Interviewer: The target is a prophage protein: MTEANLQRNNYEGLCLAPDSFANNIHDLLCAVVVLQMSDNDAIKRTGDEVLEFARCYAEAAAEKELSS

The starting nanobody, numbered sequentially along its chain, is: QVQLVETGGGLVQPGGSLKLSCAASGSISSLNLVGWYRQAPGKQRELVATMFKNIVIGSEDSVKGRFTISRDNAKNTVYLQMNSLKPEDTAVYYCNAVLLGGGGSQYWGQGTQVTVSS

Predicted starting complex, target first:
Amino acid sequence: MTEANLQRNNYEGLCLAPDSFANNIHDLLCAVVVLQMSDNDAIKRTGDEVLEFARCYAEAAAEKELSS
Amino acid sequence: QVQLVETGGGLVQPGGSLKLSCAASGSISSLNLVGWYRQAPGKQRELVATMFKNIVIGSEDSVKGRFTISRDNAKNTVYLQMNSLKPEDTAVYYCNAVLLGGGGSQYWGQGTQVTVSS
């Protein structure tokens, strides 16, 4: 699935509709906080990956709002 | 209050396959962020794969295309399908879950040994 194709309502399987976005971004960012507070470097790096995913998801949601 | 138990490890030849399971027990009905980590002797623990709900978020470059994380939410179980195993994959594999809400909690299993050797 590509963002250029059919103007799909998902990013990587997550719904872009505003209420779904709000719930998913909340859960993603809570996970980032937990992971980044860890003393374990592998867990901190996982937090960075989750944060980047969340950033891309939010970008897709913002882009969809501009195009509607 | 969540316990994670990994199973499915063992000795396997290079090129072989294993499927690891991580069963969650306790009061959680769904795991929002789950992952597999591994630690080889003398090395730091490293991420193998992680998923948010049913979406794979990240995986270690050296396992991409060979390992697949999945889950069965009805069974509160997370899986790691490992194909095309190499001696470098030898490690203890740990399941991790993050329970969201409140102060947030992480849970680790005890680990399961995977040994890839001819």
């Amino acid at each position: 699935m590509t963002e250029a194709n059919l103007q799909r309502n998902n990013y990587e399987g997550l719904c872009l509709a505003p209420d779904s976005f709000a719930n998913n971004i909340h859960d993603l960012l809570c996970a980032v906080v937990v992971l980044q507070m860890s003393d374990n470097d592998a867990i901190k790096r996982t937090g960075d990956e989750v944060l980047e995913f969340a950033r891309c998801y939010a970008e897709a949601a913002a882009e969809k709002e501009l195009s509607s | 209050q969540v316990q994670l138990v990994e199973t499915g490890g063992g000795l396997v030849q290079p090129g072989g396959s294993l499927k690891l399971s991580c069963a969650a027990s306790g009061s959680i009905s769904s795991l929002n962020l789950v992952g597999w980590y591994r630690q080889a002797p003398g090395k730091q623990r490293e991420l193998v794969a992680t998923m948010f709900k049913n979406i794979v978020i990240g995986s270690e470059d050296s396992v991409k295309g060979r390992f697949t994380i999945s889950r069965d939410n009805a069974k509160n179980t997370v899986y790691l399908q490992m194909n095309s195993l190499k001696p470098e994959d030898t490690a203890v594999y740990y399941c991790n879950a993050v329970l969201l809400g409140g102060g947030g909690s992480q849970y680790w299993g005890q680990g399961t040994q995977v040994t890839v050797s001819s």

All structures and binding effects here are model predictions, not experimental findings.

Would T50P/G58R likely compromise the binder's hold on the target?

Designer: Yes, it likely would. R58 gains packing against target E49, but P50 only grazes target T46, where threonine packed, and binder I57 loses target V50. Proline may distort the strand, though neither substitution is tested alone. The starting design remains the current lead.

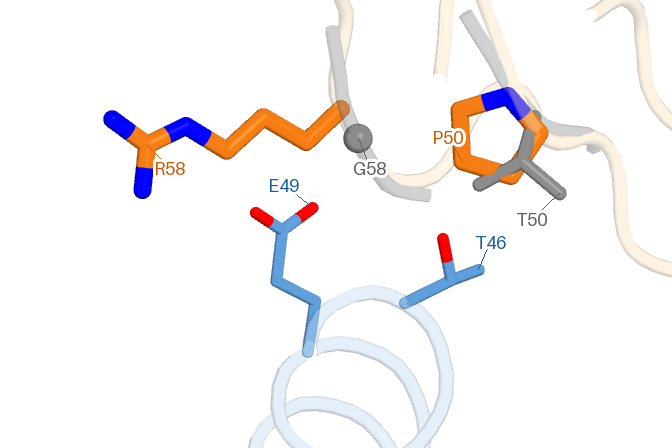
T50P/G58R near target T46 and E49, with old side chains gray, new ones orange and target residues blue. In every panel, a dashed line is a polar contact in that particular model; the text counts only contacts that most of the models share.

Interviewer: What would you expect G58L/L100T to do to binding strength?

Designer: Probably strengthen it, so both substitutions carry forward. L58 rests against target R8 and E49, where glycine only brushed E49. T100 keeps leucine's contacts with target D27, C30 and A31 and adds a hydrogen bond to D27, a natural partner for a hydroxyl. The pose shifts, and binder V98 gains target A31. Either substitution could be responsible.

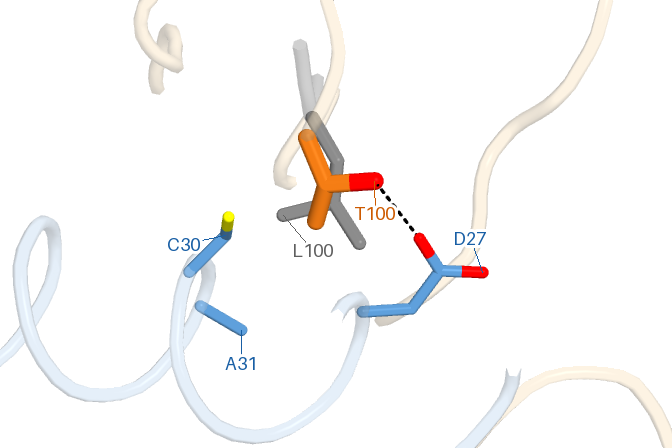
L100T beside target D27, C30 and A31.

Interviewer: Is F52S/S59F an upgrade over the current lead?

Designer: No, it's a large predicted downgrade. Binder F52 lies against target L14, N24, D27 and L28, and little serine keeps none of those contacts. Binder position 59 also loses its backbone hydrogen bond to target Q7. Both losses may matter.

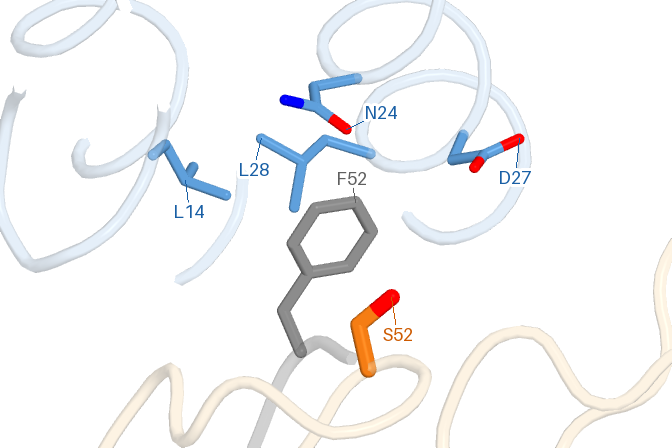
F52S with target L14, N24, D27 and L28.

Interviewer: Which direction does affinity move with I57L/L58A/T100F/S105K?

Designer: Downward, in the prediction. L57 still meets target V50 and F53 but loses a backbone hydrogen bond to target N9. A58 gives up target R8, while F100 loses target C30 and the hydrogen bond to D27. K105, like serine, skims target V34. Binder I55 gains target E12, apparently too little compensation.

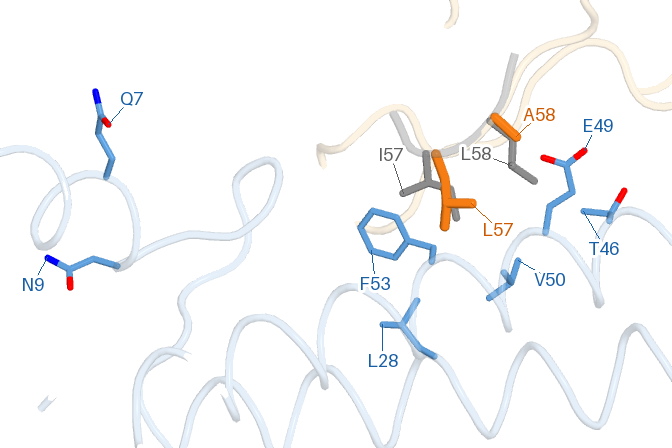
I57L/L58A amid target residues including N9, E49, V50 and F53.

Interviewer: Would F52K/T100R likely loosen the binder's grip?

Designer: Yes, probably. The binder adopts a different pose, with K52 only brushing target D27, C30 and A31, and R100 finding no stable partner. Positive charges might seem suited to acidic target D27, but these flexible chains do not reproduce the packing of phenylalanine and threonine.

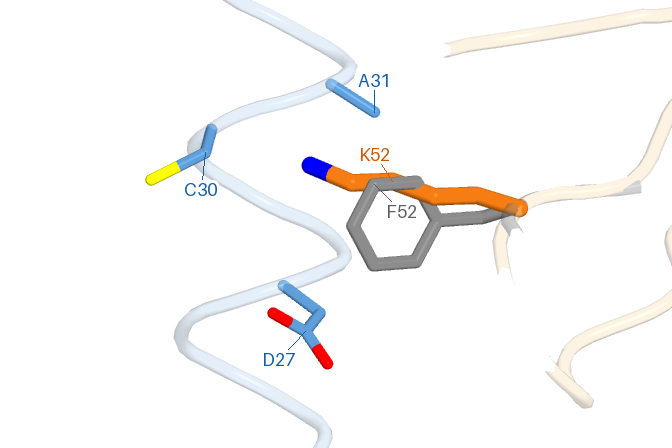
F52K near target D27, C30 and A31, with the old binder laid onto the new pose.

Interviewer: What, if anything, should G101K do to binding?

Designer: Probably nothing. Neither glycine nor lysine makes lasting target contact from this spot in the binder's CDR3 loop, and the current lead stays.

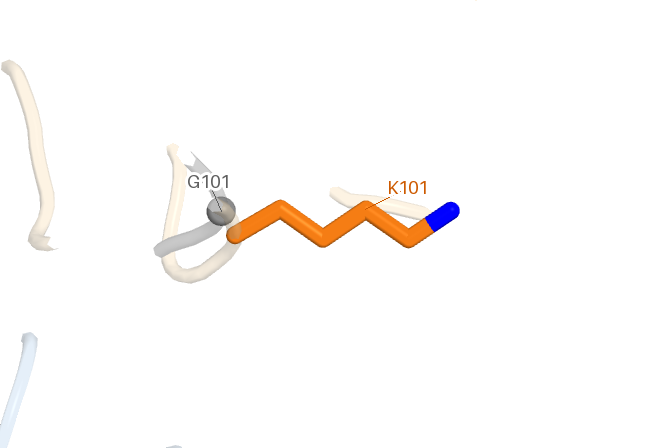
G101K, with no target residue close enough to draw.

Interviewer: Is S30D an upgrade for binding?

Designer: No, it's predicted to be a sideways move, and it isn't kept. This CDR1 position stays off the target with either residue. Binder L33 loses target L35, at no evident cost here.

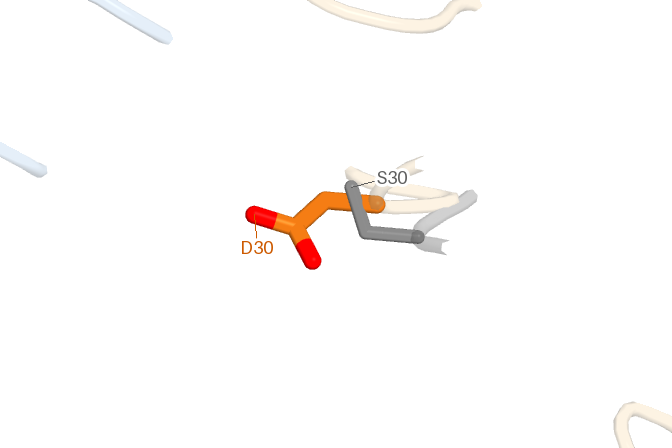
S30D, with no target residue within drawing range.

Interviewer: Which way does affinity go with S105N?

Designer: Nowhere; it's expected to stay put. Both small polar side chains merely skim target V34, and the current lead keeps serine.

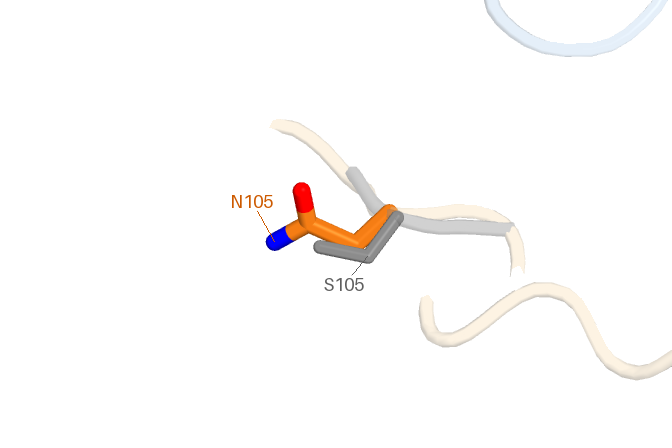
S105N, with no target residue near enough to show.

Interviewer: Would S30D/L58A/G101K/G103V likely compromise the hold?

Designer: Unlikely; the hold would probably tighten, and this becomes the current lead. In CDR3, K101 and V103 lightly touch target C30 and V34 respectively, where the glycines had no stable contact. A58 keeps target E49 but releases R8, binder T50 regains packing against target T46, and D30 stays clear. S30D and G101K each changed little alone, so the benefit may come from the other two or from the combination.

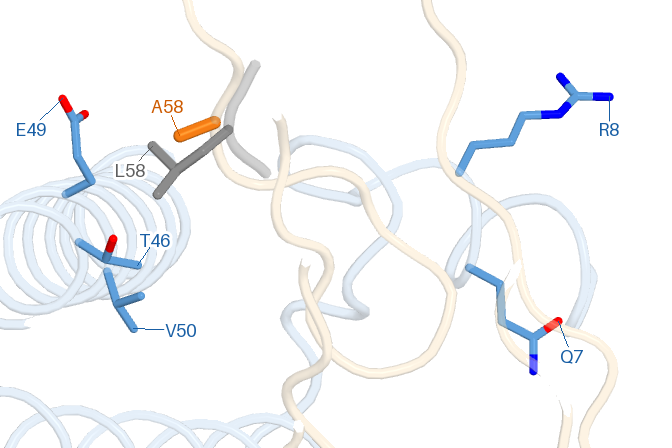
L58A among target Q7, R8, T46, E49 and V50.

Interviewer: What do you expect from S29I/T100L/G102R/S105K?

Designer: Probably weaker binding. L100 loses threonine's packing against target C30, and R102 loses glycine's light touch there. Binder K53 also loses its salt bridge to target D27, and binder V98 its contact with target A31. Contacts at binder positions 29 and 105 are unchanged, so the trouble plausibly lies around target D27 to A31.

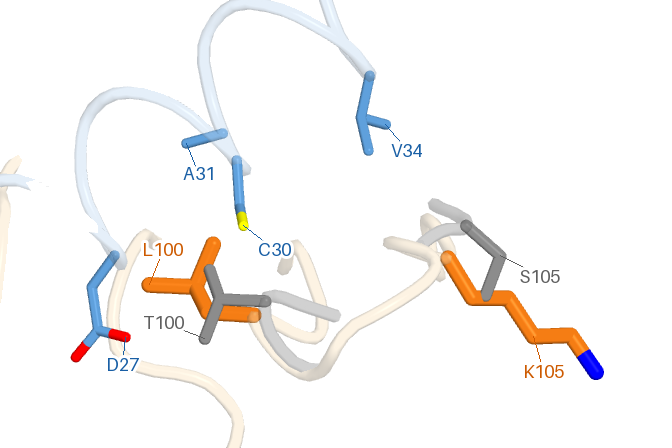
T100L/S105K with target D27, C30, A31 and V34.

Interviewer: Does T50Q/K53Q improve on the current lead?

Designer: No, it's a predicted downgrade. Q50 still meets target T46, and Q53 keeps the hydrogen bond to target N24, but neutral glutamine cannot keep the salt bridge to target D27. Binder K101 forms one instead, apparently without making up the difference, and binder T100 loses target C30.

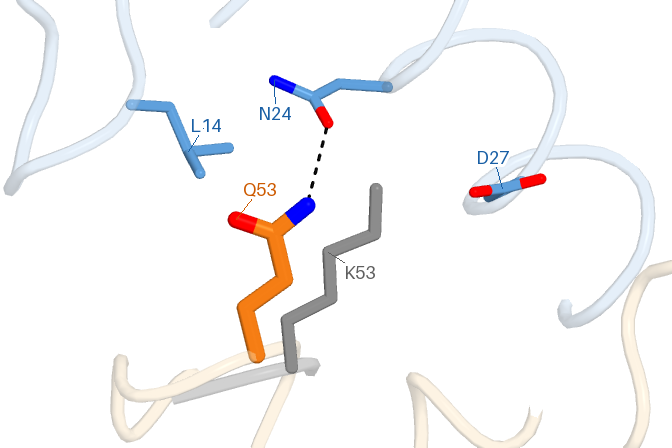
K53Q beside target L14, N24 and D27.

Interviewer: Where does affinity move with L33I?

Designer: Downward, according to the model. This CDR1 leucine fits against target A31, L35 and V50, whereas isoleucine misses L35. Branching nearer the backbone may suit this hydrophobic patch less well, although the same contact vanished harmlessly with S30D, so its loss is an incomplete explanation.

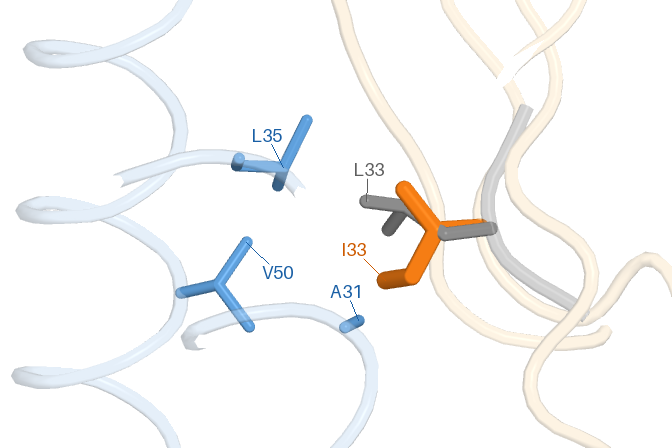
L33I with target A31, L35 and V50.

Interviewer: Is F52R likely to compromise the hold?

Designer: Yes, and probably severely. Arginine gains a hydrogen bond to target N24 and a salt bridge to D27, but abandons target L14 and L28. Binder I57 picks up target L28, while binder N32, L33 and T50 each lose a contact. This lone substitution suggests that polar bonds cannot replace the ring's hydrophobic fit.

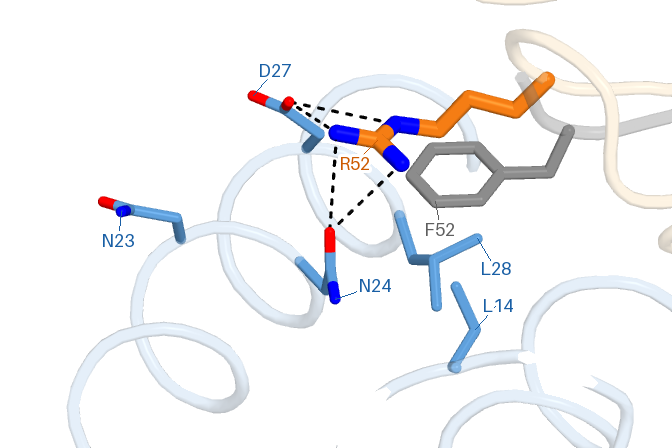
F52R among target L14, N23, N24, D27 and L28.

Interviewer: How would you expect T100D/G104N to affect binding strength?

Designer: It would probably weaken. Threonine's packing gives way to a negative charge close to target D27, which should repel it. Binder N32 loses its hydrogen bond to that same aspartate, and N104 loses glycine's faint contact with target V34.

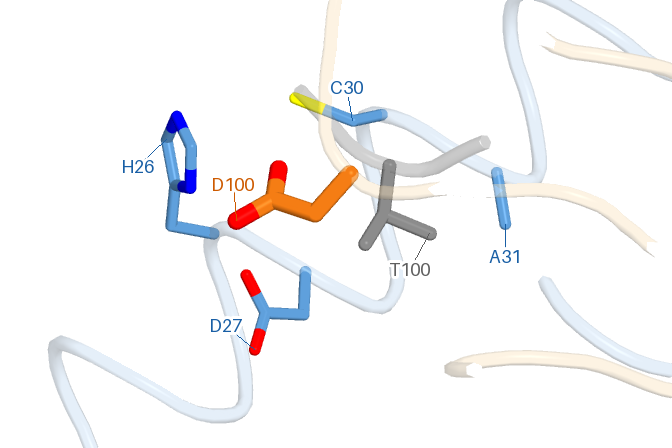
T100D near target H26, D27, C30 and A31.

Interviewer: Is T100F an upgrade over the current lead?

Designer: No, it's a computed downgrade. Phenylalanine meets target D27, C30 and A31 just as threonine does, so the contacts don't explain it. The ring may be too bulky, or a poorer neighbor for a carboxylate.

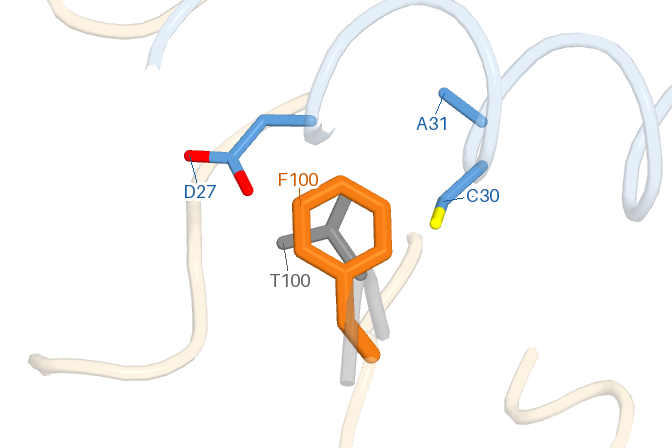
T100F beside target D27, C30 and A31.

Interviewer: Which direction does V98P/G104T take affinity?

Designer: Downward, by prediction. P98 keeps target A31 and V34 but loses L35, and binder T100 no longer packs against target D27 and C30. T104 grazes target V34 as glycine did. Proline may reshape the base of CDR3, though this step doesn't isolate it.

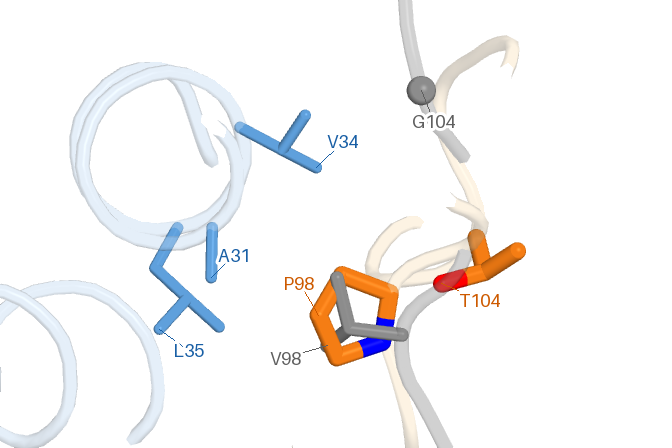
V98P/G104T with target A31, V34 and L35.

Interviewer: Would L99R likely loosen the hold?

Designer: Unlikely; it would probably tighten, and R99 joins the current lead. Arginine only brushes target C30, as leucine did, so its own contacts offer no explanation. Binder K53 gains packing against target D27, suggesting an indirect effect.

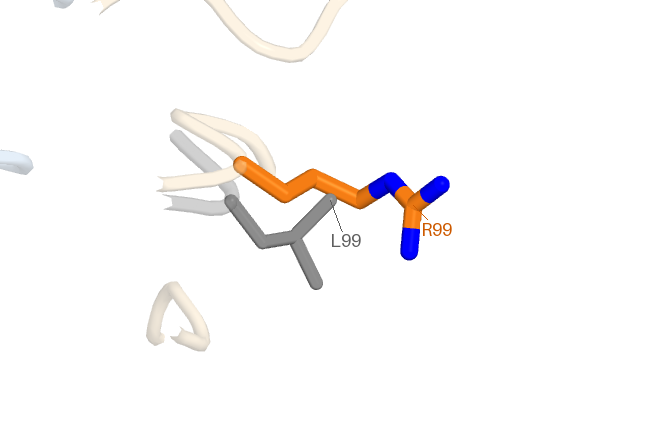
L99R, with no target residue close enough to draw.

Interviewer: What would you expect A58L/T100L/K101G/Q106D to do to binding?

Designer: Probably weaken it greatly, so the current lead stands. L58 regains target R8, but L100 loses target C30, A31 and the hydrogen bond to D27, keeping only packing against D27. G101 loses lysine's light touch on target C30, while D106 still meets target V34. The pose shifts and binder T50 leaves target T46. No single substitution can take the blame.

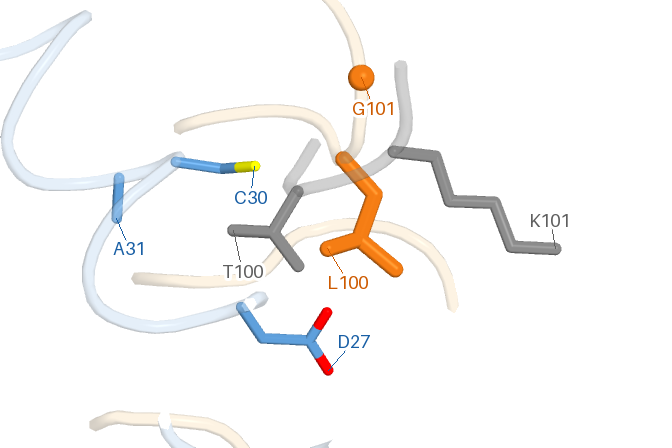
T100L/K101G near target D27, C30 and A31.

Interviewer: Which design comes out best overall?

Designer: The one carrying S30D/G58A/L99R/L100T/G101K/G103V. It is predicted to bind far better than the start, with a confidently modelled interface: QVQLVETGGGLVQPGGSLKLSCAASGSISDLNLVGWYRQAPGKQRELVATMFKNIVIASEDSVKGRFTISRDNAKNTVYLQMNSLKPEDTAVYYCNAVRTKGVGSQYWGQGTQVTVSS

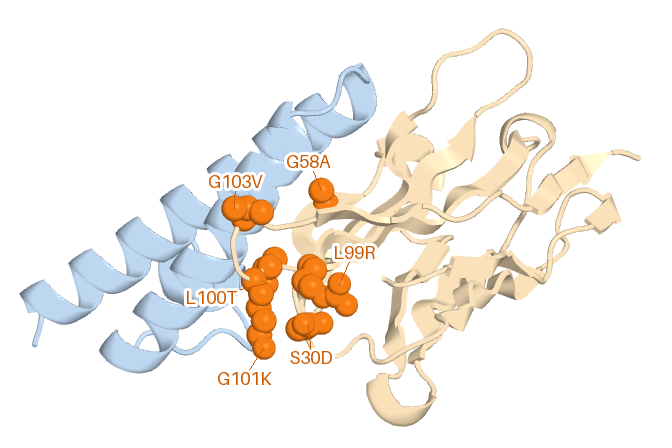
The whole final complex, with the target pale blue, the binder pale orange and side chains that differ from the start as orange spheres.

Interviewer: What does this target want from a binder?

Designer: The predictions favor close hydrophobic packing on its helices, with polar partners around target D27. Binder F52 supplies an aromatic ring against target L14 and L28. Binder L33 and V98 cover target A31 and L35, while binder I55 and I57 meet target F53. The binder's framework adds Y37 and W108 against target I43, both unvaried here, and T50 against target T46.

Around target D27, the favored binder has a positive K53 for the salt bridge, N32 for a hydrogen bond, and a small, hydroxyl-bearing T100. Alanine suffices at binder position 58, and arginine is favored over leucine at 99 despite little direct contact.

The predictions argue against small polar or positive residues at binder position 52, isoleucine at 33, and bulky or acidic residues at 100. Proline at 50 or 98 and a neutral residue at 53 also look unfavorable, though those appear only alongside other substitutions.